Replacements in a minibinder against a DinB family protein

The target is a DinB family protein from a Dehalococcoidia bacterium, and the sequence used may be a single domain of it.

Target sequence: MEREMPEDSIALLLTQIDGARAELRALLRGLPEQAITQRPPSGKWSVLENVRHLLFAKQAHIAKLLRERPAWSPLGFTPESMRATRKLPEITADGPGIDGVWAAWDDVHQGTVRRVNAARPPETERALTRHLKHLQAHQLVIERLVRQRSK

The starting binder has 70 residues and two helices: SRRRREEEEEEDEELLRQIARTLASLIRRLRRLQRQGASPEDIQEMKRAIMRAYRLFIRVLRRLARRRRR

Backbone model:
Amino acid sequence: MEREMPEDSIALLLTQIDGARAELRALLRGLPEQAITQRPPSGKWSVLENVRHLLFAKQAHIAKLLRERPAWSPLGFTPESMRATRKLPEITADGPGIDGVWAAWDDVHQGTVRRVNAARPPETERALTRHLKHLQAHQLVIERLVRQRSK
Amino acid sequence: SRRRREEEEEEDEELLRQIARTLASLIRRLRRLQRQGASPEDIQEMKRAIMRAYRLFIRVLRRLARRRRR
Repeated sequence: MEREMPEDSIALLLTQIDGARAELRALLRGLPEQAITQRPPSGKWSVLENVRHLLFAKQAHIAKLLRERPAWSPLGFTPESMRATRKLPEITADGPGIDGVWAAWDDVHQGTVRRVNAARPPETERALTRHLKHLQAHQLVIERLVRQRSK
Repeated sequence: SRRRREEEEEEDEELLRQIARTLASLIRRLRRLQRQGASPEDIQEMKRAIMRAYRLFIRVLRRLARRRRR
């Protein structure tokens, strides 16, 4: 079976990821600092923690695809058990500002695009599909948090 | 073969449908950003994503047209 379609499918997935990121960026620009940094009363992750998790997840997903050990960003965020297993830097009490987290995430994203396009392992389409779904899921979580605070 | 050619056309037709759904979704998101008063920078980023999807649609459409002529 000929595989001439994977290049187009990958390009479409990368385009969808770009669109999701653009929409999320616009949402974040409209939020006061308190809405970004405070966890909801439920104890679930804050908006900032969700974005830091998206940074971590991009590195994790792409490292698995490319069979690499990533240079873990200290700005990423994930559950404690996963942090210990992956030898991630300790999360500081101060936490990074949202602009710094976004800049780190964007830098990782740009490097990811270059490396994935250069290597194109057979699993690329599947991995990017999972990555997009994970991004969209956390984007929905962030949108719900924003709606809850505006009440 | 005829079967292989038919499979390639079907794959292109399915990809075109996927791109069209993506375009519709991105356009809805652009309209949402515009209604919400998003910054020109954020609007432009969404427009770039739409243009990338559109160019991909045209590329696949041209490929399908070539395959159908055989």

The site is a helical surface running from target D8 to R29, with Q136, Q139 and E143 alongside. It mixes acidic side chains (D8, D18, E23) with leucines and small residues (L12, G19, A22, A26). Every structure and binding effect described here is a computed prediction, not a measurement. Each design is built on and compared with the baseline, the best design so far. Replacements are always in the binder.

The first design combines R4→Y and E8→Q in helix 1 with E41→D in helix 2, and the result is a large predicted loss. Binder R4 and E8 have no steady target contact in the baseline, while E41 forms a salt bridge with target R29. Aspartate keeps the charge but has less reach, which could strain that bridge. The variant cannot be placed reliably on the target, however, and no single replacement can be blamed.

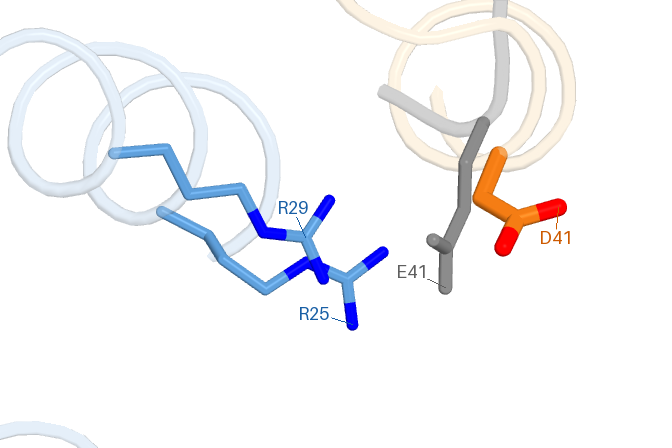
Binder E41→D near target R25 and R29, with the old side chain in gray, the new one in orange and target residues in blue. These views use one predicted model apiece and draw its polar contacts as dashes; the description keeps to bonds found in a majority of the models.

L56→K, in helix 2, is predicted to weaken binding greatly. The leucine lies against target D8, A11 and L12, and with lysine there is no dependable binding geometry. Although D8 offers an opposite charge, the likely problem is that a charged group has entered a largely nonpolar contact.

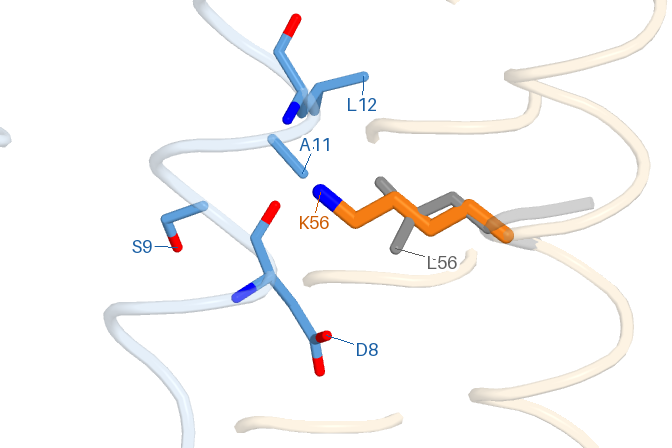
Binder L56→K overlaid on the baseline pose, with target D8, S9, A11 and L12.

With A53→E and R59→Q together in helix 2, predicted affinity is far lower. Binder A53 only grazes target T15, and R59 pairs with target D8. How the variant would dock is uncertain. The pair adds a negative charge and removes a positive one opposite an acidic surface, and the glutamate may also be too large for the alanine's space.

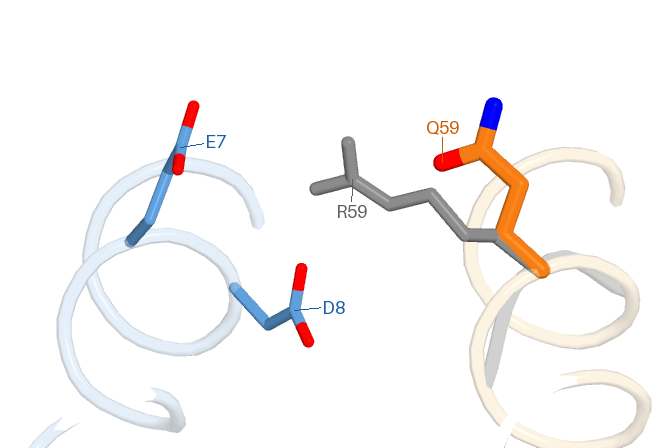
Binder R59→Q overlaid on the baseline pose, with target E7 and D8.

E8→L and L15→M, both in helix 1, give a predicted gain. Position 8 makes no steady contact either way. Binder L15 rests on target M5 and D8, whereas the longer, more flexible methionine rests on D8 and S9. Farther along, binder L33 meets target A26 and M46 meets target A22, though binder T22 stops packing against target Q16 and binder D12 comes near the like charge of target D8. The binder may be seated slightly better, but the replacements cannot be credited separately. Both enter the baseline.

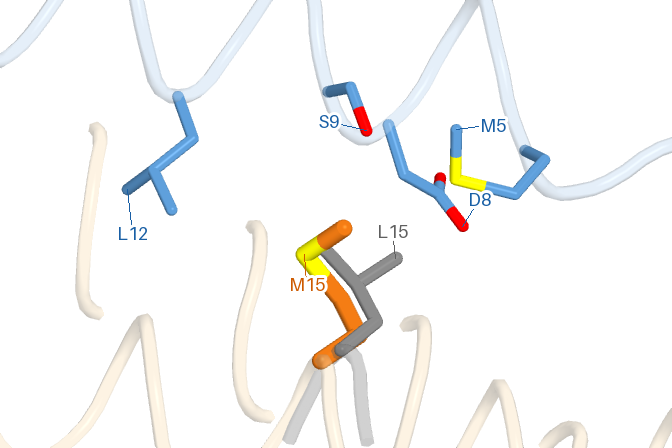
Binder L15→M with target M5, D8, S9 and L12.

For D42→P in helix 2, the predicted effect is strongly negative. The aspartate lies against target A26 and R29 and forms a salt bridge with the latter, and the proline variant has no well-defined placement. Proline removes the charge and lacks a backbone amide hydrogen, so either the lost bridge or a distorted helix could be responsible.

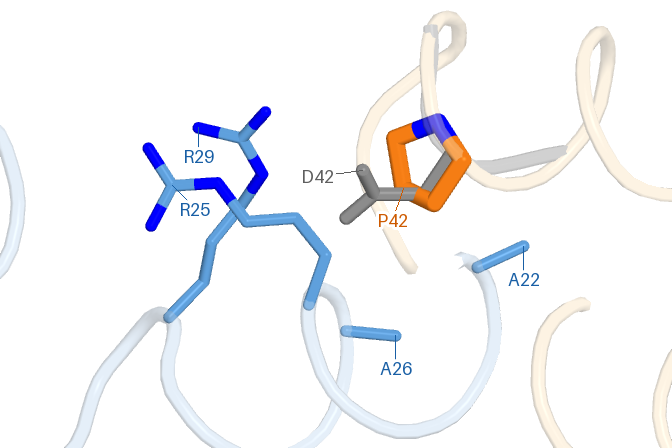
Binder D42→P overlaid on the baseline pose, with target A22, R25, A26 and R29.

Predicted binding is improved by E11→Q in helix 1. In the baseline the glutamate only brushes target M5, while the glutamine packs against it. A neutral amide of similar size plausibly sits more easily beside methionine and near the target's acidic N-terminal residues. Q11 is carried forward.

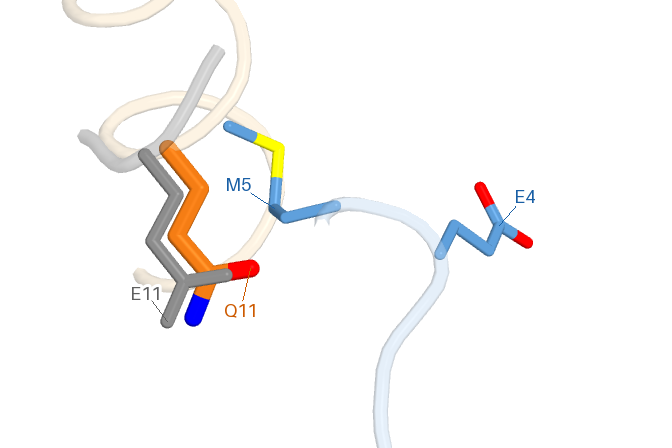
Binder E11→Q with target E4 and M5.

The next design has R29→Y in helix 1 with E41→K and E45→T in helix 2, and it shows a large predicted loss. Binder R29 forms a salt bridge with target E23. Tyrosine trades this for a hydrogen bond and packs against target G19 and E23. K41 pairs with target D106 where E41 paired with target R29, and T45 gives up a faint contact with target A22. Binder D42 also loses its hold on target A26 and R29. New contacts, such as binder Q36 on target A26, apparently fail to make up for the disruption at this end of the site.

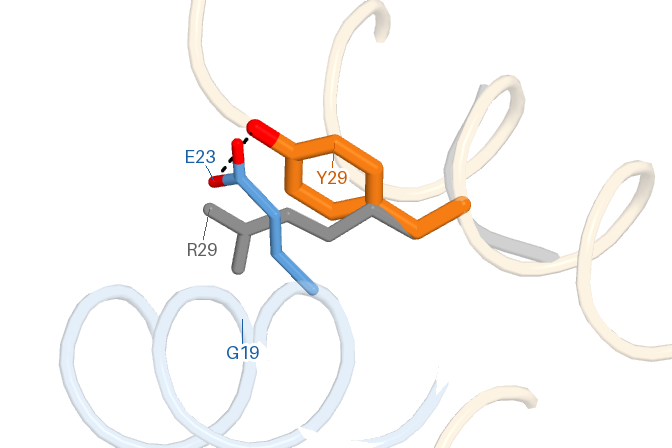
Binder R29→Y with target G19 and E23, the old binder overlaid on the new pose.

R29→E alone makes predicted affinity much lower. The glutamate still lies against target E23, but like charges now face each other in place of a salt bridge, and repulsion is the likely cause. The bridge from binder E41 to target R29 also disappears.

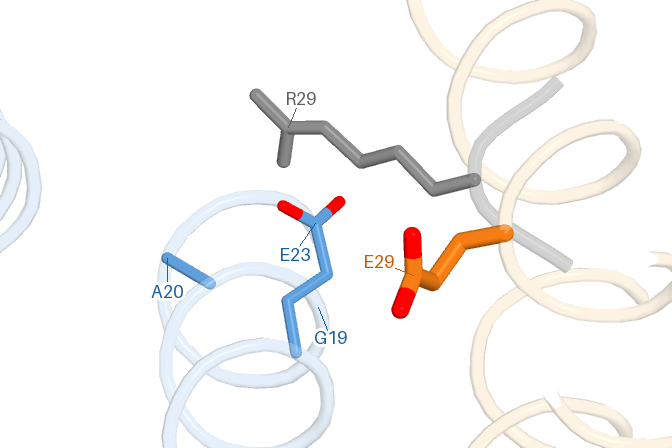
Binder R29→E with target G19, A20 and E23.

Together, E7→R and Q36→R in helix 1 and A49→I in helix 2 are predicted to strengthen binding. Position 7 has no steady contact before or after. R36 reaches target E23 for a salt bridge that the glutamine could not make. Binder A49 only skims target T15, D18 and G19, whereas isoleucine packs against D18 and G19, probably filling space left by the glycine's lack of a side chain. Binder R29 adds packing on target G19 and A20, and R52 gains a hydrogen bond to target T15. The bridge from binder E41 is lost, so it appears dispensable. The gain belongs to the set, and all three replacements join the baseline.

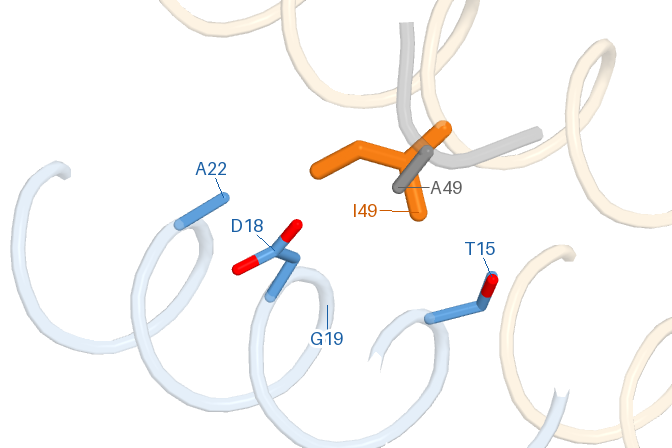
Binder A49→I with target T15, D18, G19 and A22.

With R32→H in helix 1, A38→G in the loop and E45→T in helix 2, predicted binding is essentially unchanged. Histidine gives up the salt bridge to target E23, glycine loses a glancing contact with target A26, and threonine grazes target A22 as the glutamate did. Binder R29 also comes off target G19 and A20. R32 may be expendable because binder R29 and R36 already serve E23. The baseline stays.

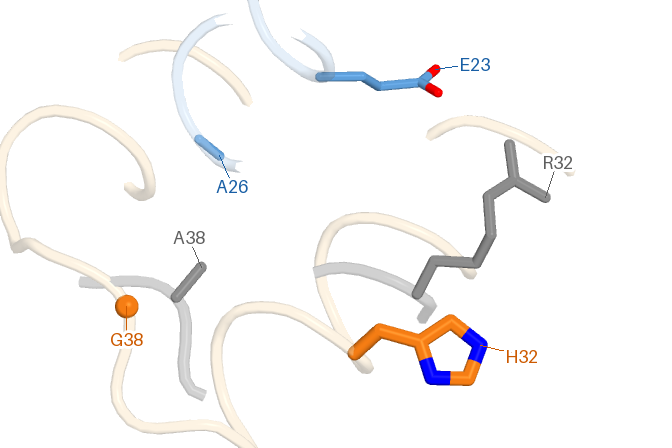
Binder R32→H and A38→G with target E23 and A26.

I19→V and R32→V, both in helix 1, leave predicted affinity about level. The smaller valine at 19 still packs against target L12, preserving the nonpolar contact. V32 makes no steady contact, and losing its bridge to target E23 again has no evident cost, even with less packing from binder T22 and R29. Neither replacement is kept.

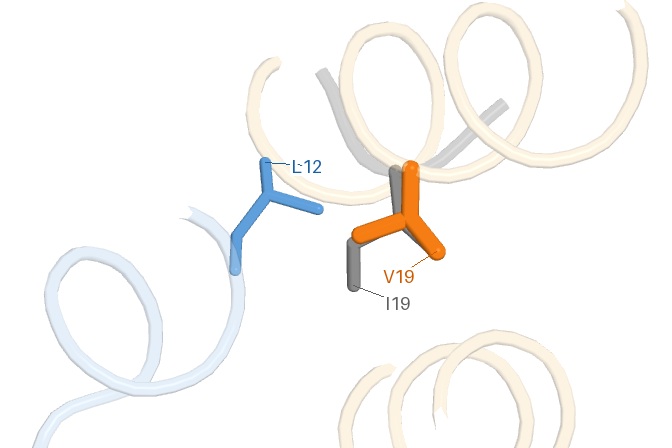
Binder I19→V with target L12.

A large predicted loss follows Q18→F and R32→Q in helix 1 combined with I49→G in helix 2. The variant has no trustworthy bound arrangement. In the baseline, binder Q18 just reaches target L12, R32 pairs with target E23, and I49 covers target D18 and G19. Since R32 has proved replaceable, suspicion falls on the other two. Glycine removes the packing at 49 and tends to destabilize helices, while phenylalanine may crowd the interface.

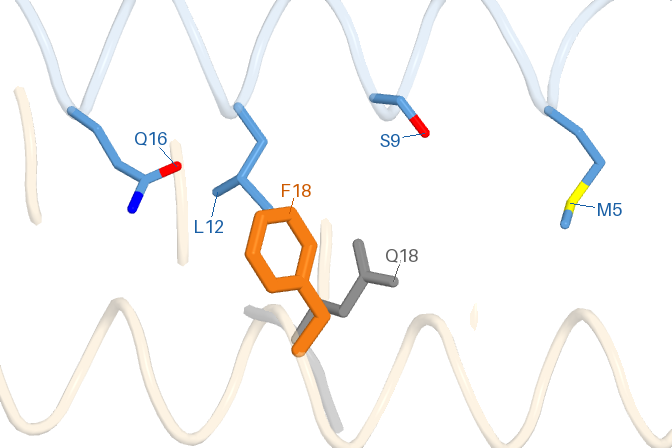
Binder Q18→F with target M5, S9, L12 and Q16.

R29→N in helix 1 and R59→N in helix 2 have no appreciable predicted effect. N29 hydrogen-bonds to target E23 and stays against it, while N59 drops the bridge to target D8. Binder R36 and L33 lose their contacts with E23, M46 leaves target G19, and T22 gains a hydrogen bond to target Q16. The contacts do not explain why so much loss is tolerated. Still, neither arginine is essential here, which points toward A53→E in the earlier design containing R59→Q. The baseline is retained.

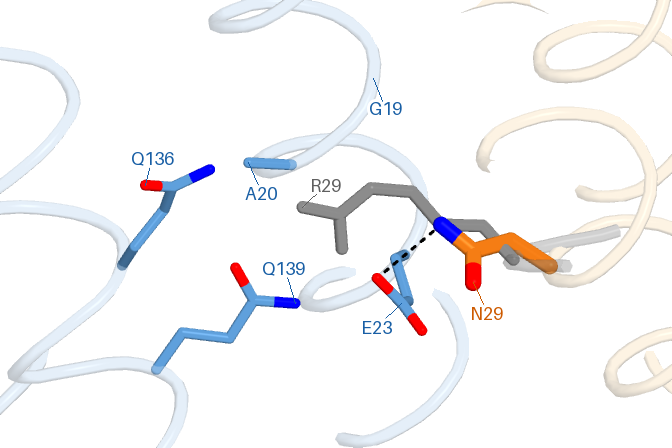
Binder R29→N with target G19, A20, E23, Q136 and Q139.

Combining L33→M in helix 1 with D42→H and R63→L in helix 2 reduces predicted binding sharply. In the baseline, binder L33 rests on target E23 and A26, D42 pairs with target R29, and R63 pairs with target D8. The variant's position on the target is unresolved. Removing salt bridges at both ends of the site is a plausible cause, consistent with the result for D42→P, though the effects are not separated.

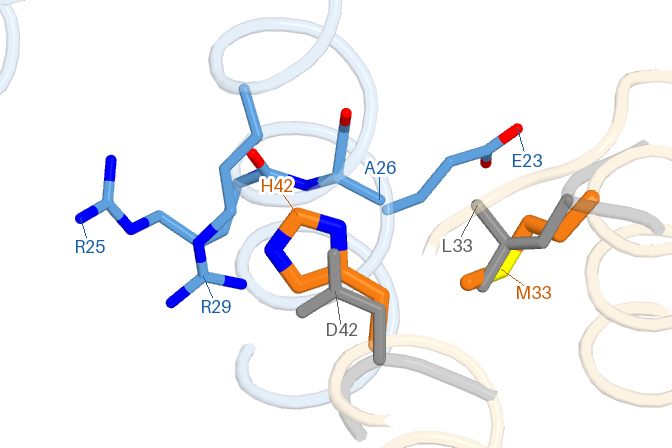
Binder D42→H and L33→M overlaid on the baseline pose, with target E23, R25, A26 and R29.

For R29→L in helix 1 with E45→S and I49→E in helix 2, the predicted effect is strongly negative. Leucine packs against target A22 and E23 but offers the carboxylate no polar partner, and serine loses the faint touch on A22. E49 puts a negative charge beside target D18 and no longer covers G19. The contacts lost by binder L33, R36 and M46 are also lost in the tolerated asparagine design, so repulsion at 49 and the nonpolar side chain at 29 are likelier explanations.

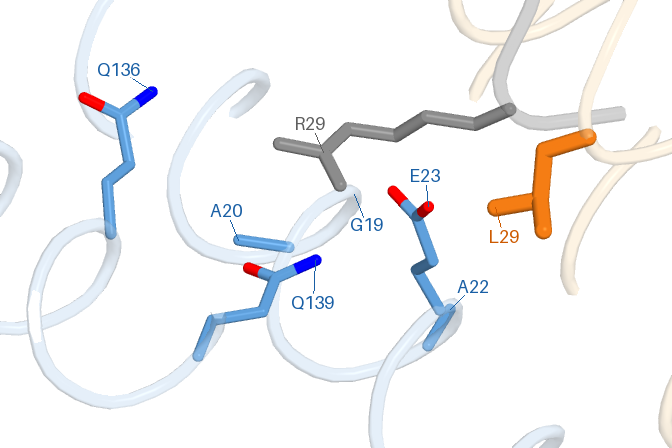
Binder R29→L with target G19, A20, A22, E23, Q136 and Q139.

Q18→L and L33→M, both in helix 1, leave predicted binding about the same. L18 packs against target L12, which the glutamine only grazed, and M33 keeps the leucine's contacts with target E23 and A26. Binder R36 adds a contact with target L27 and R67 pairs with target E4, while M46 leaves target A22. Extra contacts bring no net gain here, and the baseline stands. The tolerance of M33 suggests that the earlier loss involving it came from D42→H, R63→L or both.

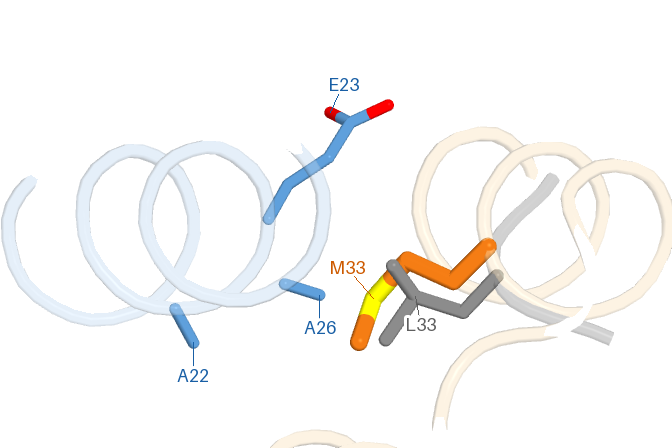
Binder L33→M with target A22, E23 and A26.

The best design overall carries E7→R, E8→L, E11→Q, L15→M, Q36→R and A49→I. Its predicted affinity is far higher than that of the start, and its interface is modelled with confidence.

Final sequence: SRRRRERLEEQDEEMLRQIARTLASLIRRLRRLQRRGASPEDIQEMKRIIMRAYRLFIRVLRRLARRRRR

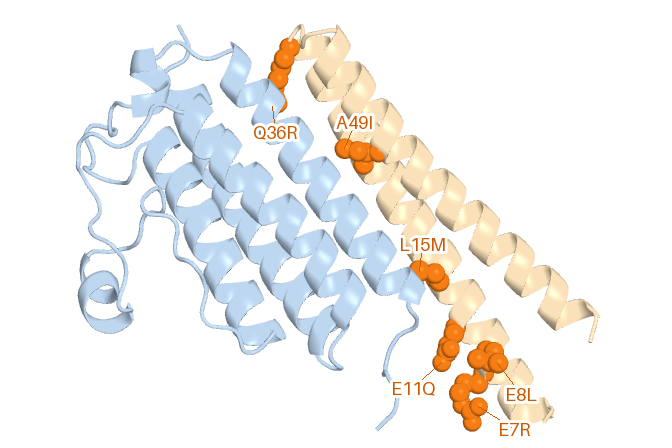
The final complex, with the target in pale blue, the binder in pale orange and side chains that differ from the start as orange spheres.

Against this target, the predictions favor nonpolar packing flanked by complementary charges. Binder L56 and an aliphatic residue at 19 cover target L12, with M15 against target D8 and S9. Binder L33, M46 and I49 cover the stretch from target D18 to A26. A neutral glutamine is preferred to glutamate at binder position 11. The support for M15, R36 and I49 comes only from combined replacements.

Target E23 is best met by arginine or a small hydrogen-bond donor at binder position 29, with R36 nearby and R32 optional. Binder R52 pairs with target D18, and R63 with target D8, where R59 appears dispensable. Target R29 calls for an acidic partner, supplied by binder D42. The predictions argue against lysine at 56, proline at 42 and glutamate at 29. Less directly, they also disfavor glutamate at 49 or 53, glycine at 49, and tyrosine or leucine at 29.